Scientist: This site on 7,8-dihydroneopterin aldolase from Sphingobacteriaceae sets a run of glutamates beside hydrophobic side chains and a proline-containing loop. How does a binder cover the greasy parts while leaving the charges and backbone groups with polar partners?

The target sequence is: MSVIKRKIALEEVKFNAPIGFFEEERILKNNFLFSAYVSYTLHHQQDTDNLDHTVDYSKLYDIAKNHFSKEAKLLEHVAHGILDDILAAYPFLAYINIQIKKLNPPIQAEIKNSLVELTYQAEHV

The starting minibinder, of 64 residues, is: GSERERKYEELMAFARALLKNFVDYPQEDLRNANGKRTRAGVRAEYADKLRRILASFRRRAAAI

Colleague: It starts with two helices. The first runs past target L28 and the loop from N104 to Q108, while the second faces target E23, E24 and I27. All structures and outcomes here are computed predictions, plausible but not verified by measurement. Each trial is compared with the baseline, the best design up to that point.

Scientist: Relative to the start, is the variant with Y25Q, S56V and F57Q a tighter or a looser binder?

Colleague: Looser, by prediction. In the baseline, binder Y25 hydrogen-bonds to target N104, binder S56 bonds to target E23 and E24, and binder F57 rests on that same E24. Valine lacks the hydroxyl for serine's bonds, but the variant cannot be placed reliably, and no single substitution can be blamed.

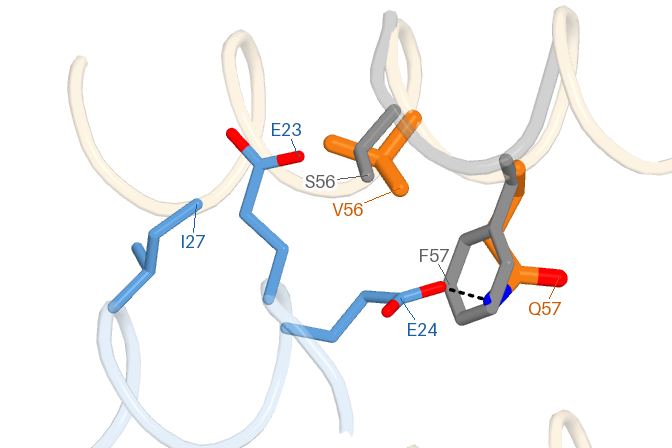
Binder S56V and F57Q near target E23, E24 and I27, with old side chains gray, new ones orange and target residues blue. Here and below, any dashes link polar atoms that lie close in one sampled model; the discussion ignores those that don't recur across predictions.

Scientist: Could L18I with F57L cost the binder some of its grip?

Colleague: No, the predicted grip tightens, and both enter the baseline. On the first helix, binder I18 keeps leucine's contacts with target E24 and L28 and trades P106 for E25. On the second, binder L57 still lies against target E24 and adds a backbone hydrogen bond to it. The pair may fit more closely around the target helix, though their contributions cannot be separated.

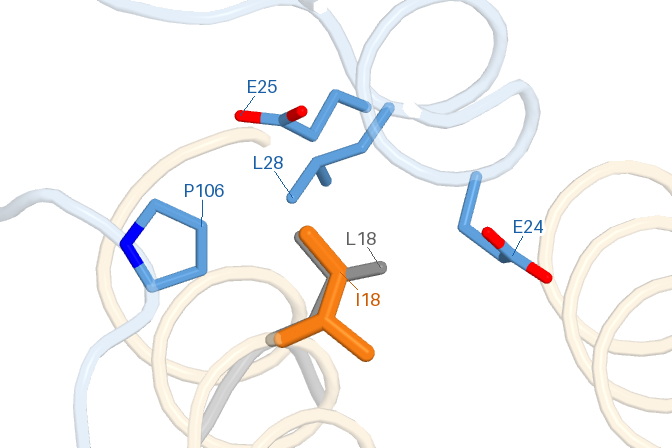
Binder L18I among target E24, E25, L28 and P106.

Scientist: What is the expected effect of I18H on binding?

Colleague: It is expected to diminish binding greatly. Binder I18 lies against target L28, E24 and E25, whereas histidine yields no dependable pose. A flat, polar ring probably suits this space less well than aliphatic leucine or isoleucine.

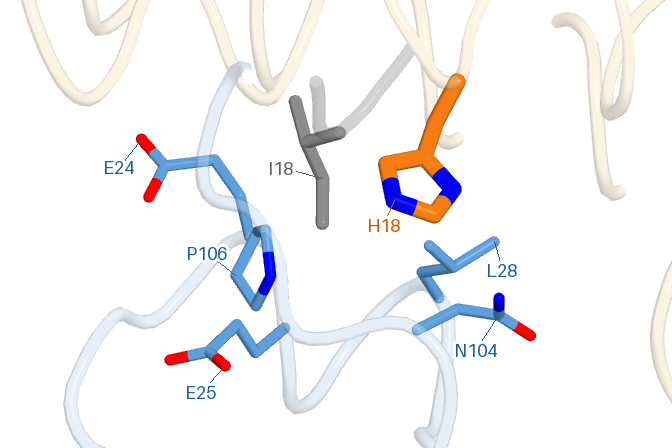
Binder I18H, laid onto the earlier design's pose, with target E24, E25, L28, N104 and P106.

Scientist: Does the design bind better with F22V in its first helix?

Colleague: No, it is predicted to bind far worse. Binder F22 covers target L28, and with valine the placement of the complex becomes uncertain. In this baseline, the smaller side chain may leave too little hydrophobic support there.

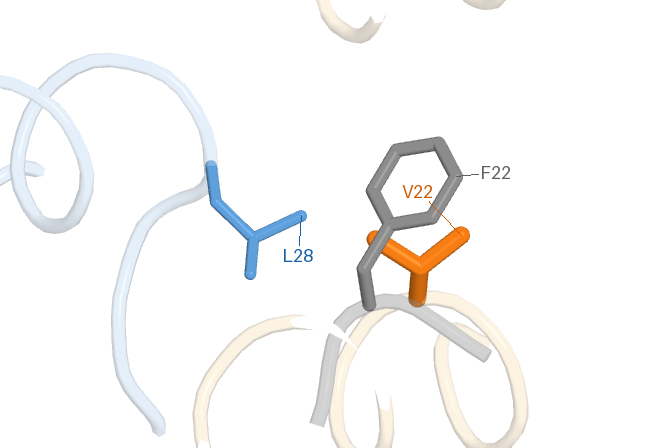
Binder F22V beside target L28.

Scientist: Does R60N, on the second helix, enhance binding?

Colleague: No, it sharply reduces predicted binding. Binder R60 both leans on target F22 and forms a salt bridge with target E24. No trustworthy arrangement emerges for asparagine, which presumably lacks the reach and charge to serve the ring and the carboxylate together.

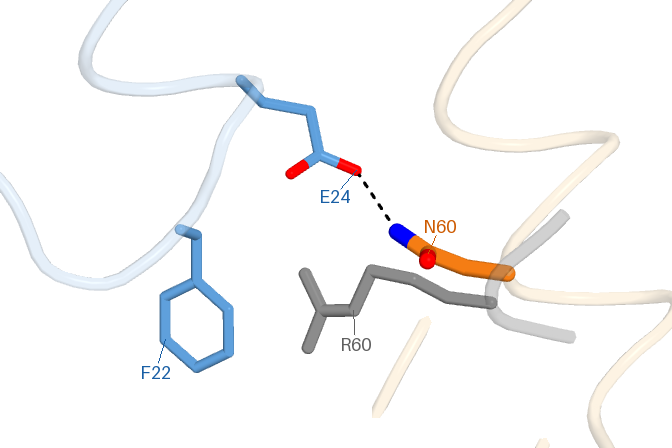
Binder R60N with target F22 and E24.

Scientist: Is the A17R variant tighter or looser than the baseline?

Colleague: Looser, as modelled. Binder A17 nestles against target P106 and I107. Arginine keeps the P106 contact and hydrogen-bonds to the target backbone at P105, I107 and A109, while binder N21 and Y25 also gain contacts. However, binder R16 loses target Q108, and binder I18 loses target E25. The added bonds apparently do not repay the disturbance caused by a long side chain.

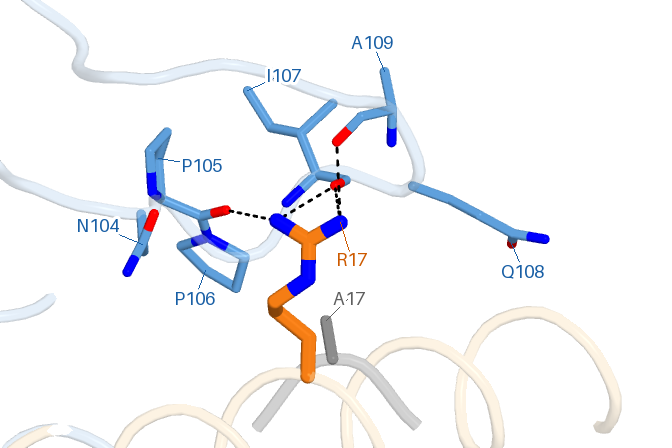
Binder A17R along the target stretch from N104 to A109.

Scientist: Could D24N cost the binder some grip?

Colleague: No, the computed grip tightens, and D24N is carried forward. Neither residue at this first-helix position touches the target steadily. Next door, binder Y25 gives up its hydrogen bond and packing with target N104 and settles on target L28. Removing a negative charge might help at an acidic site, but the contacts do not establish the cause.

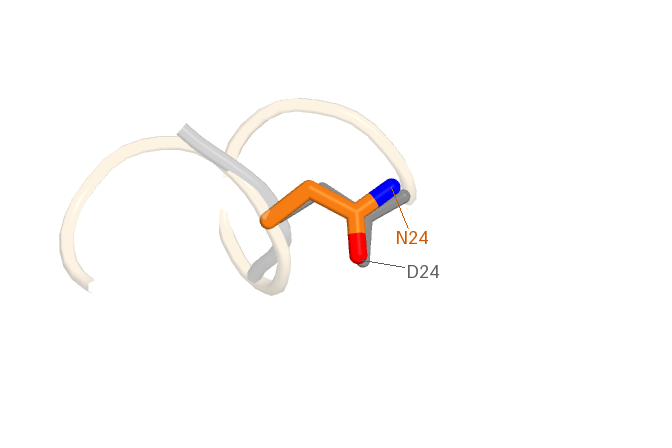
Binder D24N, with no target residue near enough to draw.

Scientist: What effect should we expect from Q27R?

Colleague: It is expected to enhance binding, so it joins the baseline. Neither glutamine nor arginine makes lasting target contact from this part of the first helix, and a salt bridge between binder E28 and target K14 disappears. The contacts leave this gain unexplained.

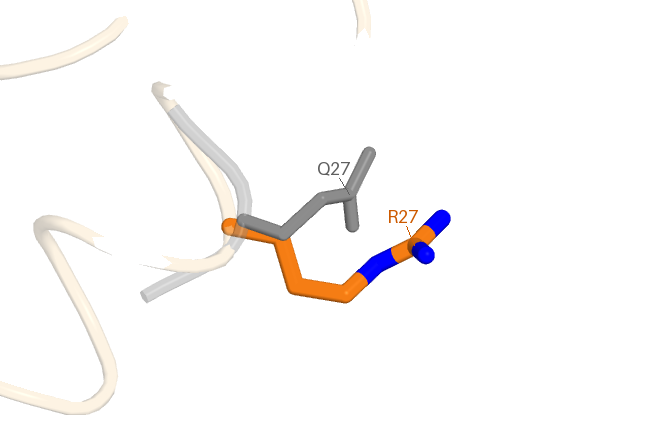
Binder Q27R, with no target residue close enough to show.

Scientist: Does the binder hold the target better with A17Y?

Colleague: No, far worse in the prediction. Where alanine touches target P106 and I107, tyrosine spreads over N104, P105 and P106 and bonds to the N104 backbone. Binder N21 loses its own bond to that backbone, although it forms another with the same residue. Binder R16 stops packing against target Q108, and binder K49 shifts its backbone partner from target L28 to I27. As with arginine, bulk here seems to unsettle the neighbours.

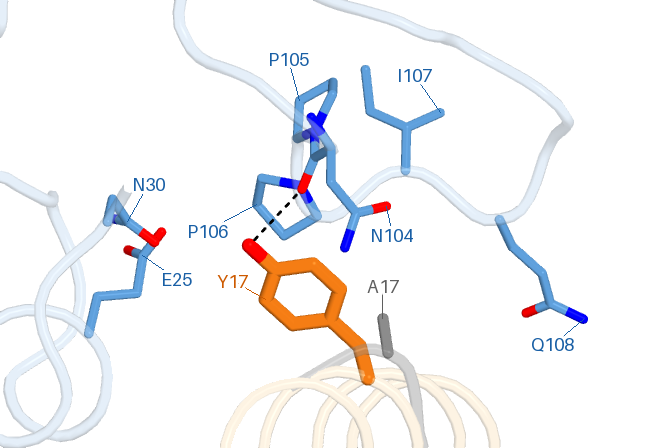
Binder A17Y near target N104, P105, P106, I107 and Q108.

Scientist: Does combining N21G and R59Q enhance binding?

Colleague: No, modelled binding falls steeply. Binder N21 hydrogen-bonds to the backbone of target N104, and binder R59 pairs with target E23. Glycine removes the amide and glutamine the charge, so each helix stands to lose a polar anchor. The variant has no reliable pose, and either loss could be responsible.

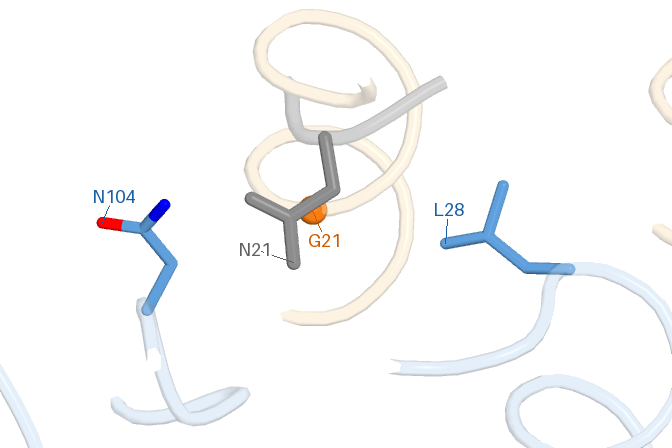
Binder N21G with target L28 and N104.

Scientist: Is Y25Q alone tighter or looser than the baseline?

Colleague: Much looser, according to the prediction. Binder Y25 now rests on target L28, which glutamine only grazes. The broad aromatic ring probably shields that leucine from water in a way a flexible amide cannot.

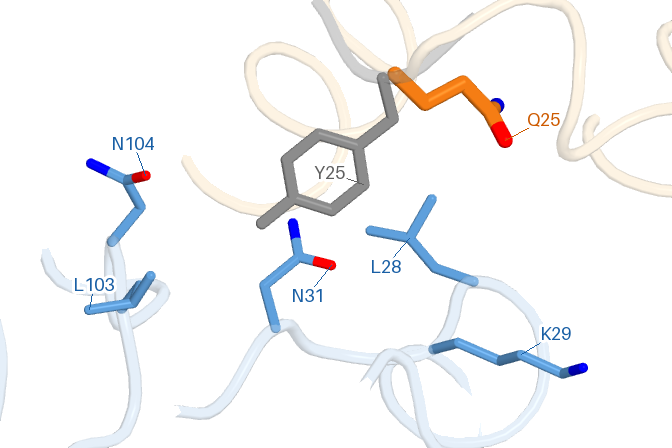
Binder Y25Q near target L28, K29, N31, L103 and N104.

Scientist: Could F14Y with R16K cost some grip?

Colleague: Yes, the predicted grip loosens greatly. Binder F14 sits among target F22, E24, E25 and P106; tyrosine gains a hydrogen bond to E24 but loses E25. Lysine at binder position 16 still touches target Q108 without arginine's hydrogen bond, and binder L57 loses its backbone bond to target E24. Even conservative substitutions can rearrange an interface, though this trial cannot apportion the cost.

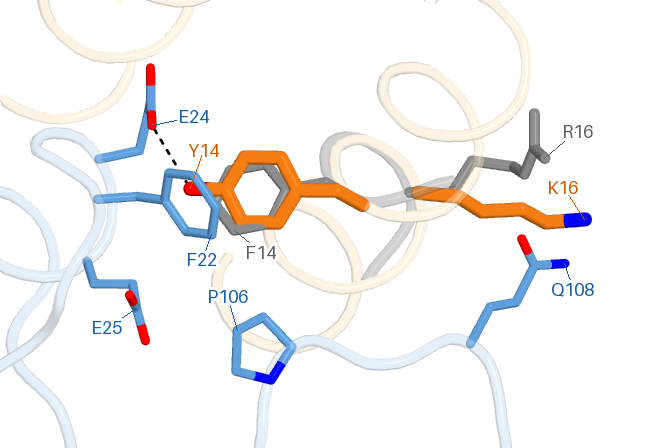
Binder F14Y and R16K with target F22, E24, E25, P106 and Q108.

Scientist: In short, what is the expected effect of R52N?

Colleague: It is expected to diminish binding severely. Binder R52, on the second helix, lies against target I27, a reminder that arginine offers a hydrocarbon stem as well as a charge. Asparagine may be too short to do the same, but its contacts cannot be assigned with confidence.

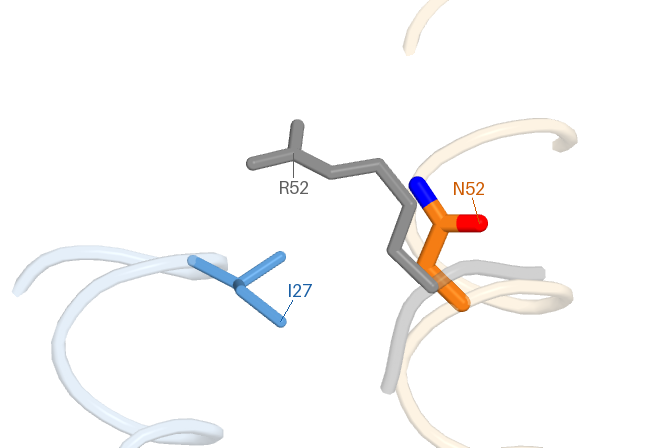
Binder R52N beside target I27.

Scientist: Does the design bind better with R60Y?

Colleague: No, it is computed to be far worse, with no convincing placement. Tyrosine could in principle lie against target F22, but it cannot replace arginine's salt bridge to target E24. Together with R60N, this suggests that the position needs positive charge at the end of a long side chain.

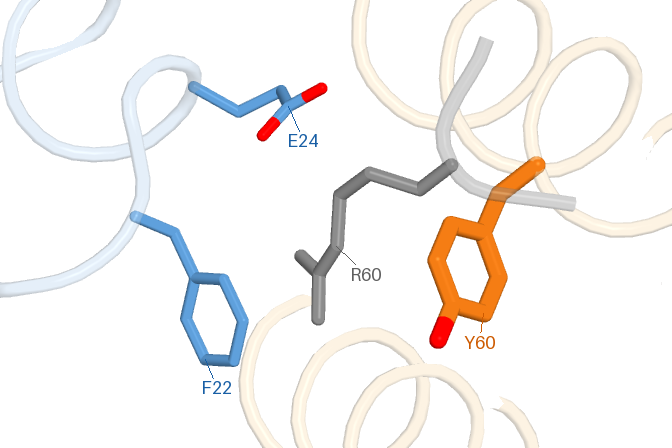
Binder R60Y with target F22 and E24.

Scientist: Does the variant with K49E and S56T enhance binding?

Colleague: No, it greatly reduces predicted binding. Binder K49 lies across target I27 and L28 and bonds to the L28 backbone, while binder S56 bonds to target E23 and E24. Glutamate cannot donate lysine's hydrogen bond, and threonine's extra methyl might crowd the target glutamates. With both changed and the pose uncertain, these remain possibilities.

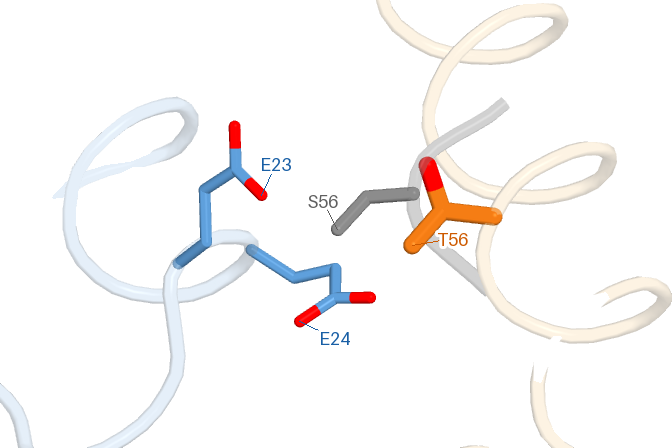
Binder S56T beside target E23 and E24.

Scientist: With A17V and N21H, is the binder tighter or looser?

Colleague: Far looser, the model predicts, and no clear bound arrangement remains. Valine adds branching where binder A17 meets target P106 and I107, and histidine replaces the amide that bonds to the target N104 backbone. The result fits a lack of room at binder position 17, although N21H could equally account for it.

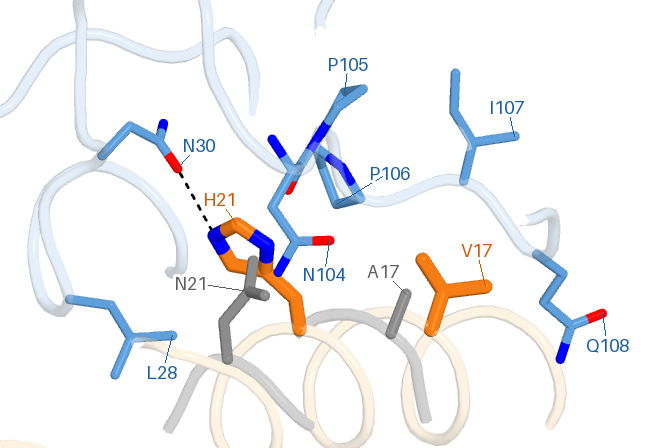
Binder N21H and A17V near target L28, N30 and the loop from N104 to Q108.

Scientist: Could F14Y, S56N and L57H together cost the binder some grip?

Colleague: Yes, the modelled grip loosens drastically. Binder F14, S56 and L57 all touch target E24, the latter two also through hydrogen bonds. Changing them together probably disrupts the fit around that glutamate, but there is no dependable structure to show how.

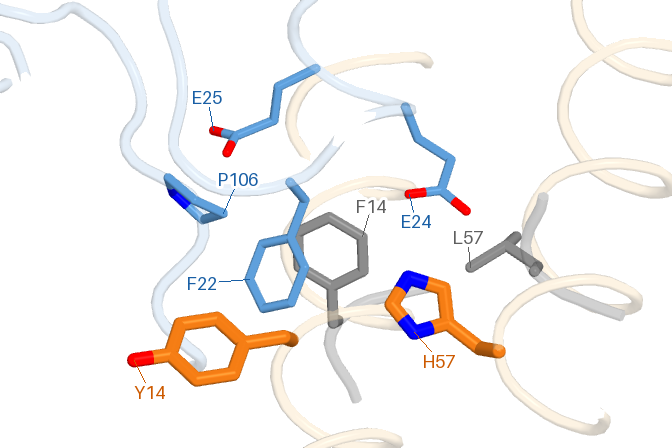
Binder F14Y and L57H with target F22, E24, E25 and P106.

Scientist: What is the expected effect of F22V, P26Y and A61L together?

Colleague: They are expected to enhance binding, and all three enter the baseline. Binder V22 keeps phenylalanine's contact with target L28, and binder Y25 regains its hydrogen bond to target N104. Binder positions 26 and 61 make no persistent target contact before or after. Since F22V alone does so poorly in an earlier baseline, its effect appears to depend on context. Replacing proline may relax the first helix, but no variant isolates that.

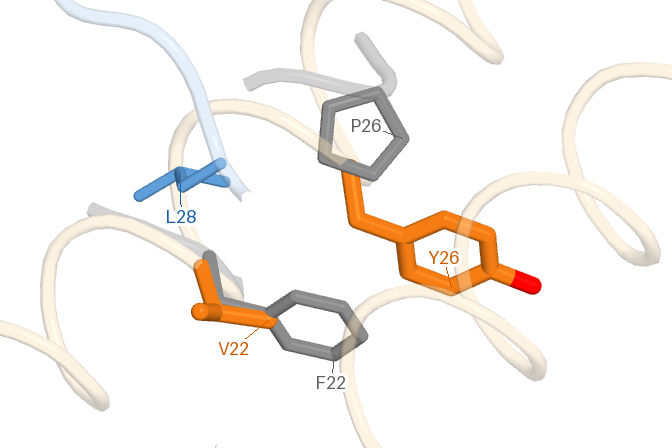
Binder F22V and P26Y with target L28.

Scientist: Does the design bind better with V22F, R27E and R52Q?

Colleague: No, predicted binding is about the same, so the baseline stays. Binder F22 meets target L28 as valine does, binder Q52 keeps arginine's contact with target I27, and binder position 27 still has no steady partner. Binder Y25 loses its bond to target N104. Glutamine may have the reach that asparagine lacks at position 52, although opposing effects could be cancelling.

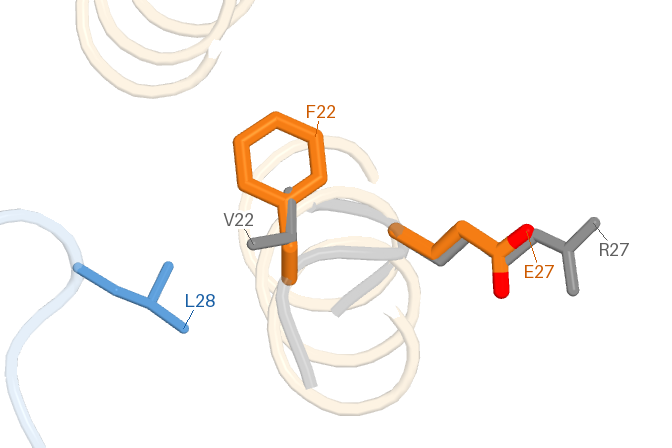
Binder V22F and R27E with target L28.

Scientist: Which design comes out best overall?

Colleague: The one carrying L18I, F22V, D24N, P26Y, Q27R, F57L and A61L. It is predicted to bind far better than the start, and its interface is modelled with confidence.

Its sequence is: GSERERKYEELMAFARAILKNVVNYYREDLRNANGKRTRAGVRAEYADKLRRILASLRRRLAAI

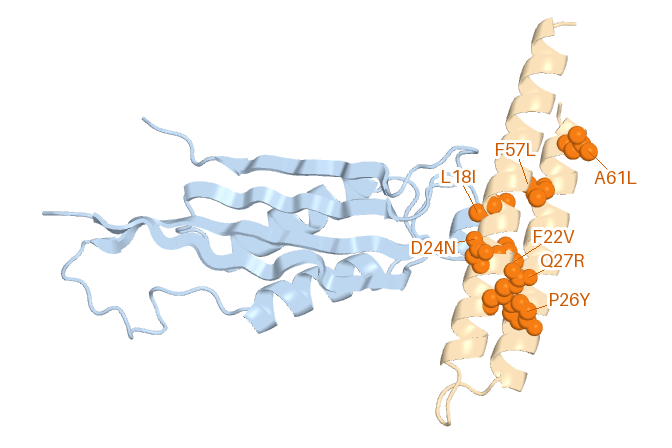
The whole final complex, with the target pale blue, the binder pale orange and side chains that differ from the start as orange spheres.

Scientist: What does this target want from a binder?

Colleague: The predictions favor hydrophobic cover for target I27 and L28. On the binder, that means an aliphatic residue at 18, valine or phenylalanine at 22 depending on context, tyrosine at 25, isoleucine at 53, and long side chains at 49 and 52. Around target F22, E23 and E24, they favor binder F14 and L57 for packing, a small hydrogen-bond donor at 56, and arginines at 59 and 60. Along the target loop, they favor little binder A17, flanked by hydrogen bonds from R16 and N21.

Single substitutions support binder positions 17, 18, 22, 25, 52 and 60 most directly; the others rest on contacts or combined changes. Positions away from the contact surface, such as 24 and 27, can also improve predicted binding. The predictions argue against bulk at 17, a polar ring at 18, glutamine at 25, a short side chain at 52 and losing arginine at 60, and against adding hydrogen bonds at the expense of neighbouring contacts.